The starting design was an antibody Fv modelled against the FeoA-like domain of a ferrous iron transporter protein from the Terrabacteria group, with VH facing an arginine-rich patch and both chains closing around a neighbouring loop. All structures here were computed, and every effect on binding was judged from a model's assessment of the interface, without any measurement.

Target: MTLDELPRSGRAMVTGLDASGAARRRLMDLGVLPGVEVTAEGTSPLGDPTAYRVRDTVIALRRVQARGIHVVLWGER

Starting Fv, numbered sequentially along each chain: VH: EVQLVQSGAEVKKPGESLKISCKASGYTSTEALYGWVRQMPGKGLEWMGIINPGESRIRYSPSFQGQVTISADKSISTAYLQWSSLKASDTAMYYCARDSAEYLAFAYWGQGTLVTVSS VL: DIQMTQSPSSLSASVGDRVTITCQASQDVGFYLNWYQQKPGKAPKLLIYDADNLETGVPSRFSGSGSGTDFTLTISSLQPEDIATYYCQQMNMFLPATFGQGTKVEIK

The predicted pose of the binder on its target:
Amino acid sequence: MTLDELPRSGRAMVTGLDASGAARRRLMDLGVLPGVEVTAEGTSPLGDPTAYRVRDTVIALRRVQARGIHVVLWGER
Amino acid sequence: EVQLVQSGAEVKKPGESLKISCKASGYTSTEALYGWVRQMPGKGLEWMGIINPGESRIRYSPSFQGQVTISADKSISTAYLQWSSLKASDTAMYYCARDSAEYLAFAYWGQGTLVTVSS
Amino acid sequence: DIQMTQSPSSLSASVGDRVTITCQASQDVGFYLNWYQQKPGKAPKLLIYDADNLETGVPSRFSGSGSGTDFTLTISSLQPEDIATYYCQQMNMFLPATFGQGTKVEIK
Repeated sequence: MTLDELPRSGRAMVTGLDASGAARRRLMDLGVLPGVEVTAEGTSPLGDPTAYRVRDTVIALRRVQARGIHVVLWGER
Repeated sequence: EVQLVQSGAEVKKPGESLKISCKASGYTSTEALYGWVRQMPGKGLEWMGIINPGESRIRYSPSFQGQVTISADKSISTAYLQWSSLKASDTAMYYCARDSAEYLAFAYWGQGTLVTVSS
Repeated sequence: DIQMTQSPSSLSASVGDRVTITCQASQDVGFYLNWYQQKPGKAPKLLIYDADNLETGVPSRFSGSGSGTDFTLTISSLQPEDIATYYCQQMNMFLPATFGQGTKVEIK
């Protein structure tokens, strides 16, 4: 599944990134890496972006960005 | 290439209604956010509000809440800004802007619509 | 509301000078800070998004830095075509977006 499909308060583990170049580097710098847990914290009143917790940091990702992040639900490994 | 083409300049009197448009062409993402920005003569940029046509959601700047209406027609990739009753203080340049859908910034800007409201 | 305060309000510099413009947010905005250039009579143009990412087609003499509340736009070597007003903007969509008041850059 992709990260944009994670419901609020849902927890998942990152398995891969579709992004390349600078976009990929930015995500990796923010801690979005294979094996890392992410939690959906809530969606903007506009319906996009969604806040995700990655370790000790909360980041806002657009749906298009999140759609390029592959995950498995925590406990489905 | 994304292009935003706004409707032409308007000369209006106080109390008149007005609806201006911003048509997007080129790349048409259903997830793009459209913003409206006012620039009064000789002044800086003011964010008026943002619309997400894909989610049918709108957020206004507190300064513009209840003063204007932002809307969109997703089927023709067009955003709108409208006033029910113009004031002389509404005289300004009005820009539409669109994000890339991939990051949180106005990557694309229309040419602006000059609105002049005078007696 | 988040207030964005730019410094200076205007500056005058020579071609080739290093120019620095600062932007201070009244609250922590993370890295969700953009920079725009507006030349007289023209629409604004995005220069920097997410504090330090250069938009496609923007000359490499432009760079951005900062996070939280303090941000900087740098022009490493000012060119005649860089005469413009520069605006910072916070934009994360969880709070109302806001622009700074602008910094007018002129050539001596």

The target loop from Ser44 to Pro49 lay between CDR-H2 and CDR-L3. Its Leu46 was surrounded by VH Ile50, Arg57 and Arg59 and VL Met93, while VH Asn52 hydrogen-bonded to its backbone. VH Asp99, Glu55 and Glu31 formed salt bridges with target Arg62, Arg63 and Arg67, respectively, and VH Leu33 and Leu104 also lay against Arg62. In VL, Phe31 rested on target Leu30, Tyr32 hydrogen-bonded to the backbone of target Ala60, and Phe94 covered the strands flanking the loop.

The first round tried VL Asp52Glu, and predicted affinity was essentially unchanged. Neither acid held a steady contact with the target from this CDR-L2 position. VL Phe31 picked up target Arg26, to no evident benefit, so the starting sequence remained the working design.

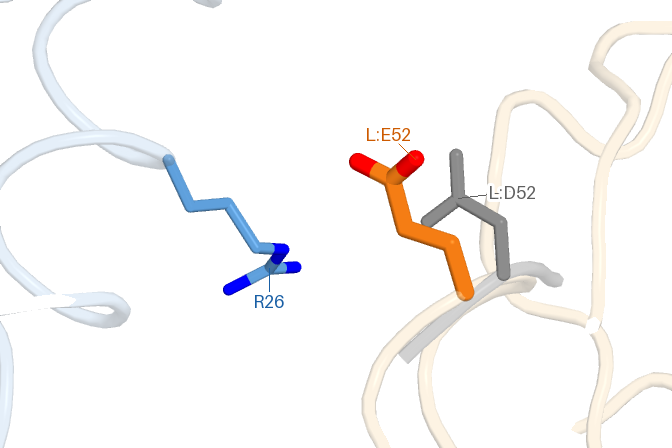
VL Asp52Glu near target Arg26, with the old side chain gray, the new one orange and target residues blue. In every panel, a dashed line is a polar contact in that particular model; the discussion ignores those that don't recur across predictions.

VH Ala101Lys with VL Asp52Leu also ranked about level. In CDR-H3, alanine had only grazed target Arg62 and Val64, and lysine did little more, adding a brush with Gln65. VL Leu52 found no steady partner. Both sites seemed peripheral enough to tolerate a change of charge.

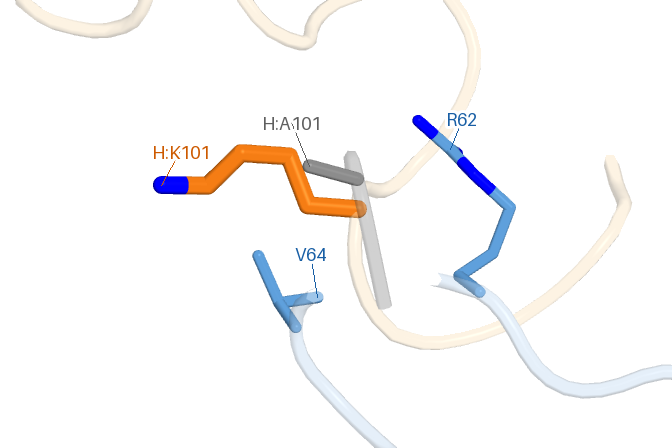
VH Ala101Lys beside target Arg62 and Val64.

Next came VH Asp99Trp with VL Phe31Met, which ranked far worse. The model could no longer place the Fv with confidence, leaving no new contacts to interpret. Replacing the carboxylate that paired with target Arg62 by a bulky indole was a plausible cause, although the ring that had rested on target Leu30 disappeared at the same time.

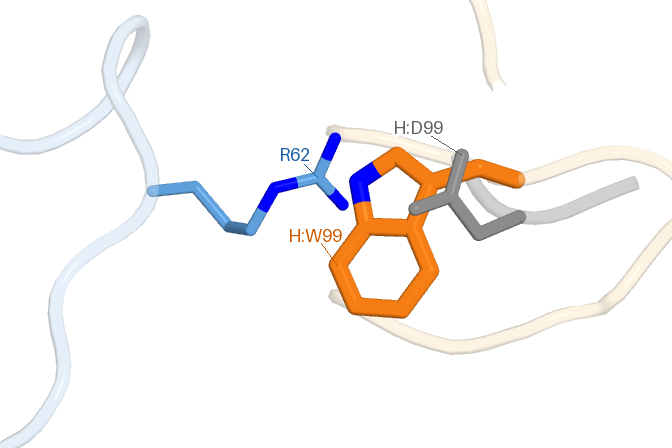
VH Asp99Trp and target Arg62, with the variant laid onto the earlier pose.

With VH Leu33Gly and VH Leu104Arg, predicted affinity decreased sharply. Both leucines had packed against target Arg62, and Leu104 against target Pro49 too, but the variant had no reliable pose. Glycine probably took away one wall of the arginine's niche, while the new arginine brought a repelling charge to another.

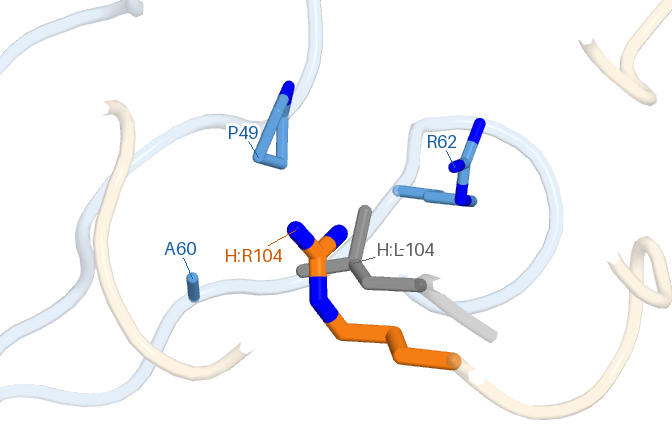
VH Leu104Arg with target Pro49, Ala60 and Arg62.

The combination of VH Arg57Tyr and VH Asp99Glu was expected to be a much weaker binder. Arg57 had hydrogen-bonded to the backbone of target Pro45 and lain along Leu46 and Gly47, and the new complex was too uncertain to show what replaced this. Glutamate kept the charge facing target Arg62, but an extra methylene can misalign a confined salt bridge. Either substitution could have been responsible.

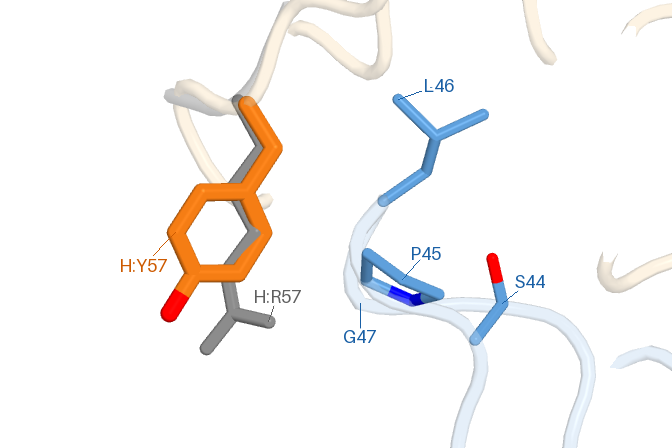
VH Arg57Tyr alongside target Ser44, Pro45, Leu46 and Gly47.

VH Leu33Lys plus VH Asp99Tyr likewise ranked far below the working design, and no dependable binding mode emerged. Target Arg62 lost its acidic partner, and a nonpolar neighbour became a cation. Both changes look chemically unsuited to holding an arginine, though their effects could not be separated.

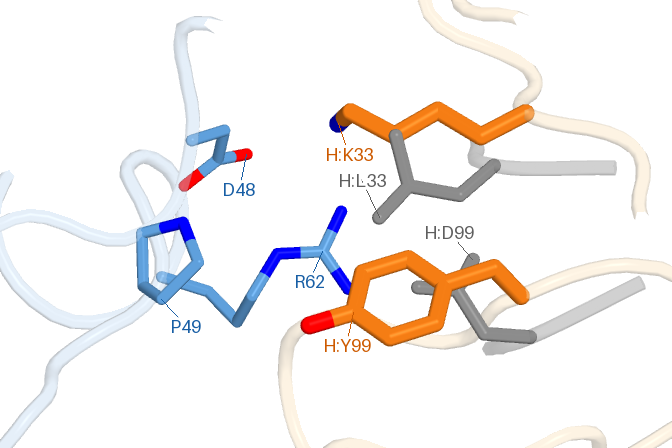
VH Leu33Lys and Asp99Tyr with target Asp48, Pro49 and Arg62, the variant laid onto the earlier pose.

Pairing VH Arg57Ile with VL Asn53Trp left predicted affinity about where it was. Isoleucine kept the packing on target Leu46 but gave up Gly47 and the bond to Pro45. Tryptophan lay against target Ala22 and Arg26, where asparagine had hardly reached Arg26. In CDR-L3, Met93 and Pro96 gained contacts while Phe94 lost some. Gains and losses may have cancelled, and neither substitution was kept.

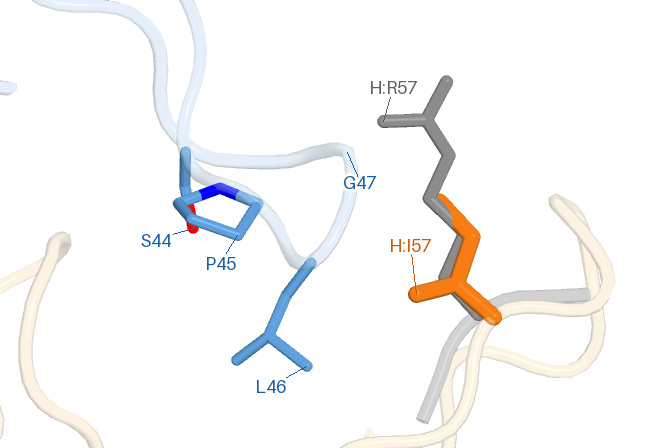
VH Arg57Ile next to the target loop from Ser44 to Gly47.

On its own, VH Asn52Asp produced a large decrease in predicted affinity. Asparagine had hydrogen-bonded to the backbone of target Leu46, whereas the aspartate variant could not be posed convincingly. The two residues are nearly the same size, so chemistry was the likely issue: aspartate lacks the amide's hydrogen-bond donor and would put a negative charge near target Asp48.

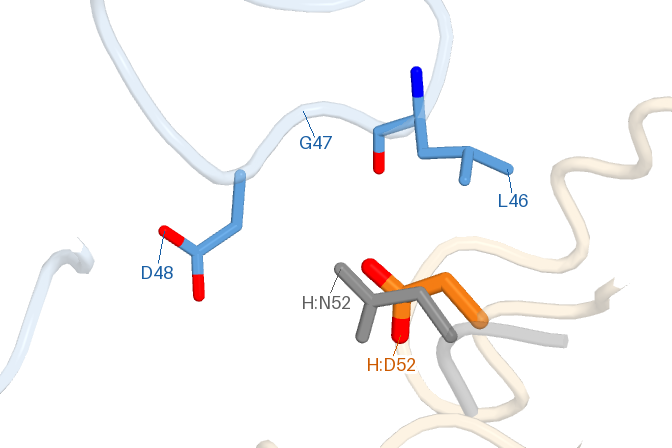
VH Asn52Asp with target Leu46, Gly47 and Asp48.

VH Arg59Tyr made no appreciable difference to the ranking. The ring packed on target Leu46 as arginine had, and CDR-L3 added contacts with target Gly42, Thr50 and Ala51. This position apparently supplied a surface for the leucine, with little need for charge.

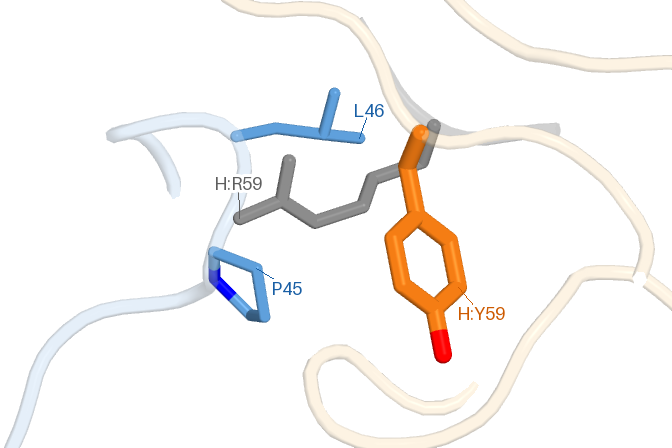
VH Arg59Tyr beside target Pro45 and Leu46.

The following round tested VH Asn52Arg, which ranked worse. Arginine hydrogen-bonded to the backbone of both target Leu46 and Gly47, but its charge sat close to target Arg63, whose salt bridge with VH Glu55 was lost. VH Glu31 also ended up near the like-charged target Asp48. The electrostatic cost seemed to outweigh the added bond, and neither charge tried here matched the neutral amide.

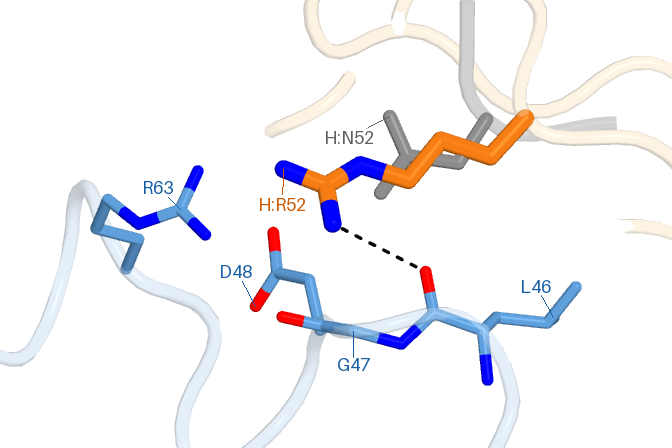
VH Asn52Arg among target Leu46, Gly47, Asp48 and Arg63.

When VH Arg57Tyr was combined with VL Tyr32Leu, predicted affinity decreased steeply and the pose became uncertain. Leucine could not reproduce the tyrosine's side-chain hydrogen bond to the backbone of target Ala60. VH Tyr57 had now appeared in two poorly ranked variants, but each carried another suspect, so its own cost stayed unresolved.

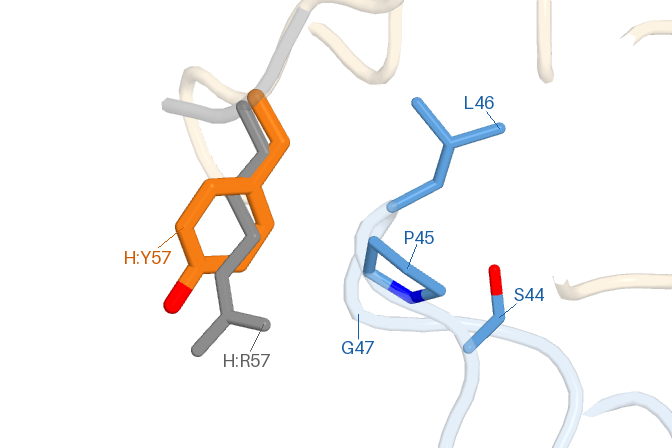
VH Arg57Tyr with target Ser44, Pro45, Leu46 and Gly47.

VL Tyr32Trp together with VL Asp50Leu was expected to be a weaker binder. Tryptophan still packed on target Ala60 but made no hydrogen bond to it, and leucine lost the aspartate's faint contact with target Arg26. VH Glu31 again approached target Asp48. The result was consistent with a role for the tyrosine hydroxyl, though removing an acid near an arginine may also have hurt.

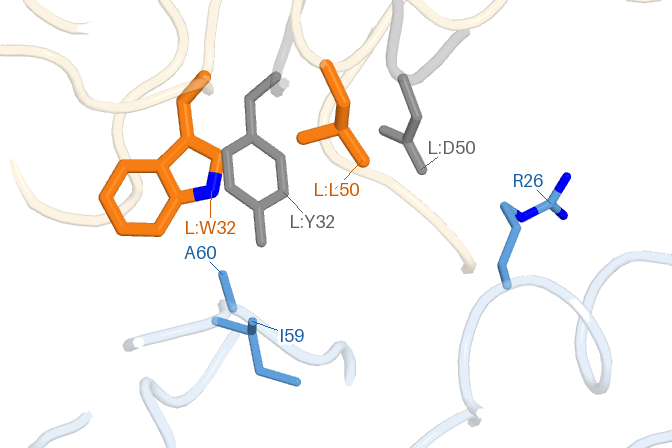
VL Tyr32Trp and Asp50Leu with target Arg26, Ile59 and Ala60.

With VH Arg57Lys and VL Phe31Tyr, predicted affinity increased. Lysine retained only the packing on target Leu46, while tyrosine spanned target Arg26 as well as Leu30. VH Glu31 gained a salt bridge with target Arg63, and VL Phe94 reached target Ala60. A phenol suits a helix face that mixes polar and nonpolar groups, but neither substitution was tested alone. Both entered the working design.

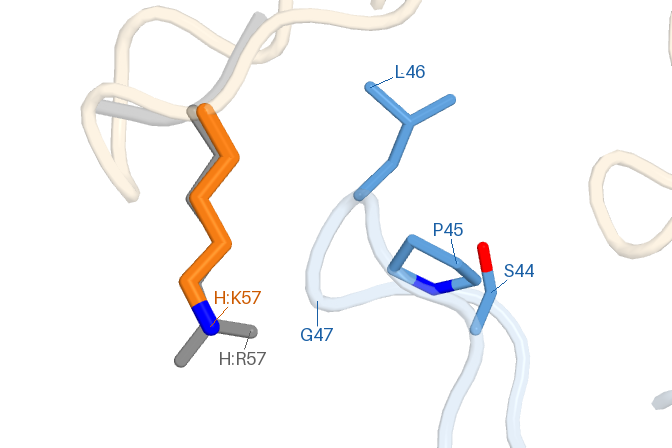
VH Arg57Lys against the target loop from Ser44 to Gly47.

On that background, VH Ile58Phe with VH Ala101His ranked much the same. Position 58 only skimmed target Leu46 with either side chain. Histidine packed on target Val64, which alanine had merely brushed, but the pair brought no clear gain and was dropped.

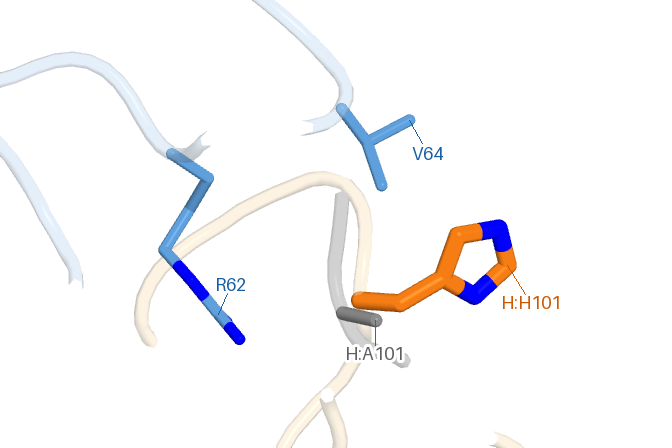
VH Ala101His near target Arg62 and Val64.

VH Tyr103Phe and VH Phe106Tyr, both in CDR-H3, together ranked better and were carried forward. Position 103 hydrogen-bonded to target Arg62 through its own backbone before and after, and position 106 had no steady target contact in either form. Target Leu46 gained VH Leu33 as a neighbour and lost VH Arg59. These contacts did not explain the improvement.

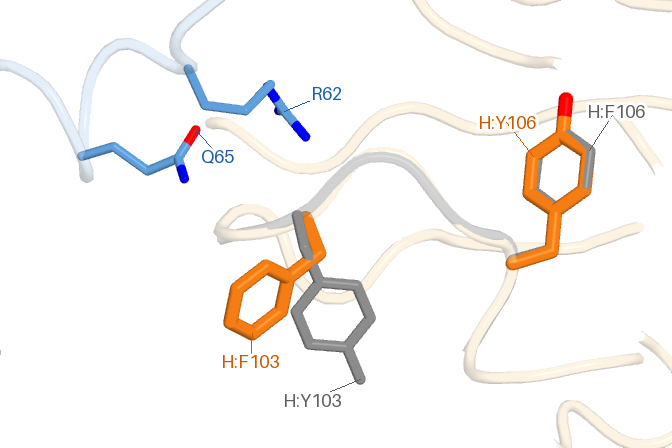
VH Tyr103Phe and Phe106Tyr with target Arg62 and Gln65.

The single substitution VL Met93Gly gave what was expected to be a stronger binder, and it joined the working design. Glycine kept the backbone hydrogen bond to target Ser44 while giving up methionine's packing on Leu46 and Pro49. VH Arg59 returned to target Leu46, but VH Leu33 and Asn52 lost packing there, as did VH Leu104 on target Pro49. Since packing decreased overall, the gain may have come from relieved crowding or a more accommodating CDR-L3 backbone.

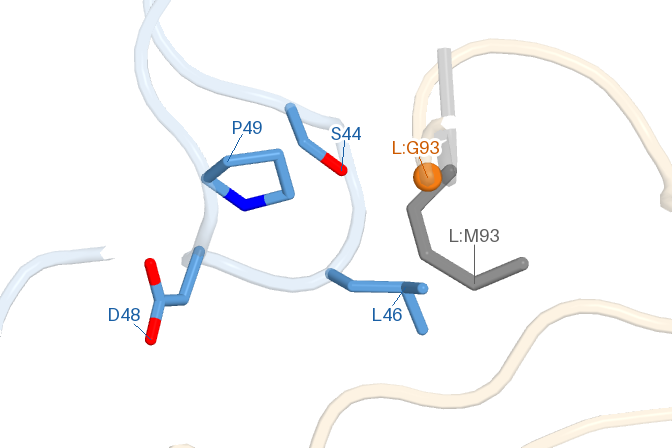
VL Met93Gly with target Ser44, Leu46, Asp48 and Pro49.

Predicted affinity held steady with VH Leu33Phe and the reversion VH Tyr106Phe. The ring at position 33 reached target Leu46 and Asp48 in addition to Arg62, and VH Leu104 packed on that arginine too. Position 106 still made no steady contact. The broader coverage gave no net advantage in this pairing, and the working design stayed as it was.

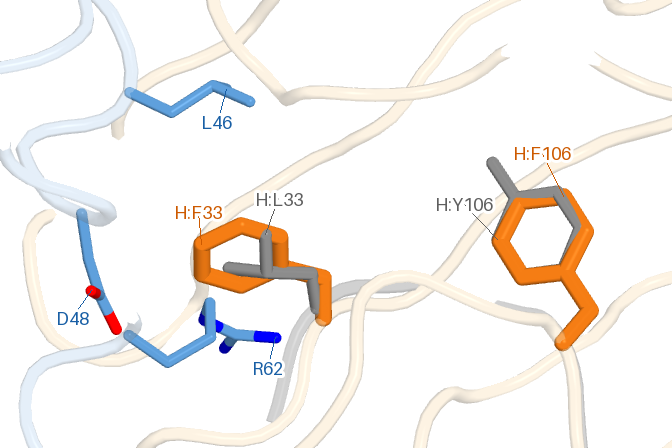
VH Leu33Phe and Tyr106Phe with target Leu46, Asp48 and Arg62.

VH Ile50Phe with VL Asn92Val ranked worse. Phenylalanine packed on target Leu46 as isoleucine had, and valine, like asparagine, only skirted target Pro49 and Ala60. VH Leu104 gained packing on target Arg62. Crowding by the ring or loss of the amide might have been responsible, but the contacts offered no clear explanation.

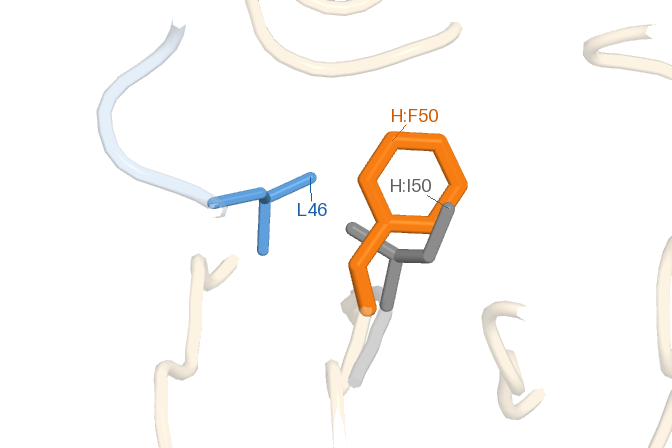
VH Ile50Phe against target Leu46.

The best design overall therefore carried VH Arg57Lys, Tyr103Phe and Phe106Tyr with VL Phe31Tyr and Met93Gly. It ranked far better than the start and had a confidently predicted interface, in which the unchanged VL Asp50 and Asp52 also engaged target Arg26, through a backbone hydrogen bond and a salt bridge respectively.

Final Fv: VH: EVQLVQSGAEVKKPGESLKISCKASGYTSTEALYGWVRQMPGKGLEWMGIINPGESKIRYSPSFQGQVTISADKSISTAYLQWSSLKASDTAMYYCARDSAEFLAYAYWGQGTLVTVSS VL: DIQMTQSPSSLSASVGDRVTITCQASQDVGYYLNWYQQKPGKAPKLLIYDADNLETGVPSRFSGSGSGTDFTLTISSLQPEDIATYYCQQMNGFLPATFGQGTKVEIK

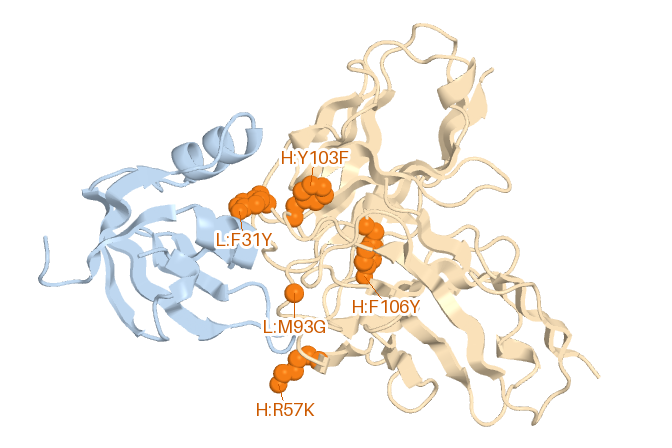
The final complex, with the target pale blue, the Fv pale orange and side chains that differ from the start as orange spheres.

For this target, the predictions favor acids facing the arginine patch: VH Asp99 for target Arg62, and VH Glu31 and Glu55 for Arg63 and Arg67. Nonpolar side chains at VH 33 and 104 suit the surroundings of Arg62. Around target Leu46, they favor a neutral amide at VH 52, isoleucine at VH 50, and flexible or aliphatic packing at VH 57, where lysine was retained, while VH 59 accepts arginine or tyrosine. In VL, they favor tyrosines at 31 and 32 for target Arg26, Leu30 and Ala60, and glycine at 93 beside the broadly packed Phe94.

The clearest thing to avoid is a charge at VH 52. Replacing VH Asp99 or VL Tyr32, putting cations at VH 33 or 104, and placing aromatics at VH 50 or 57 also accompanied lower predicted affinity, although only in paired substitutions. Extra contacts at the rim, such as those from VH 101 or VL 53, brought no predicted gain in the combinations tried.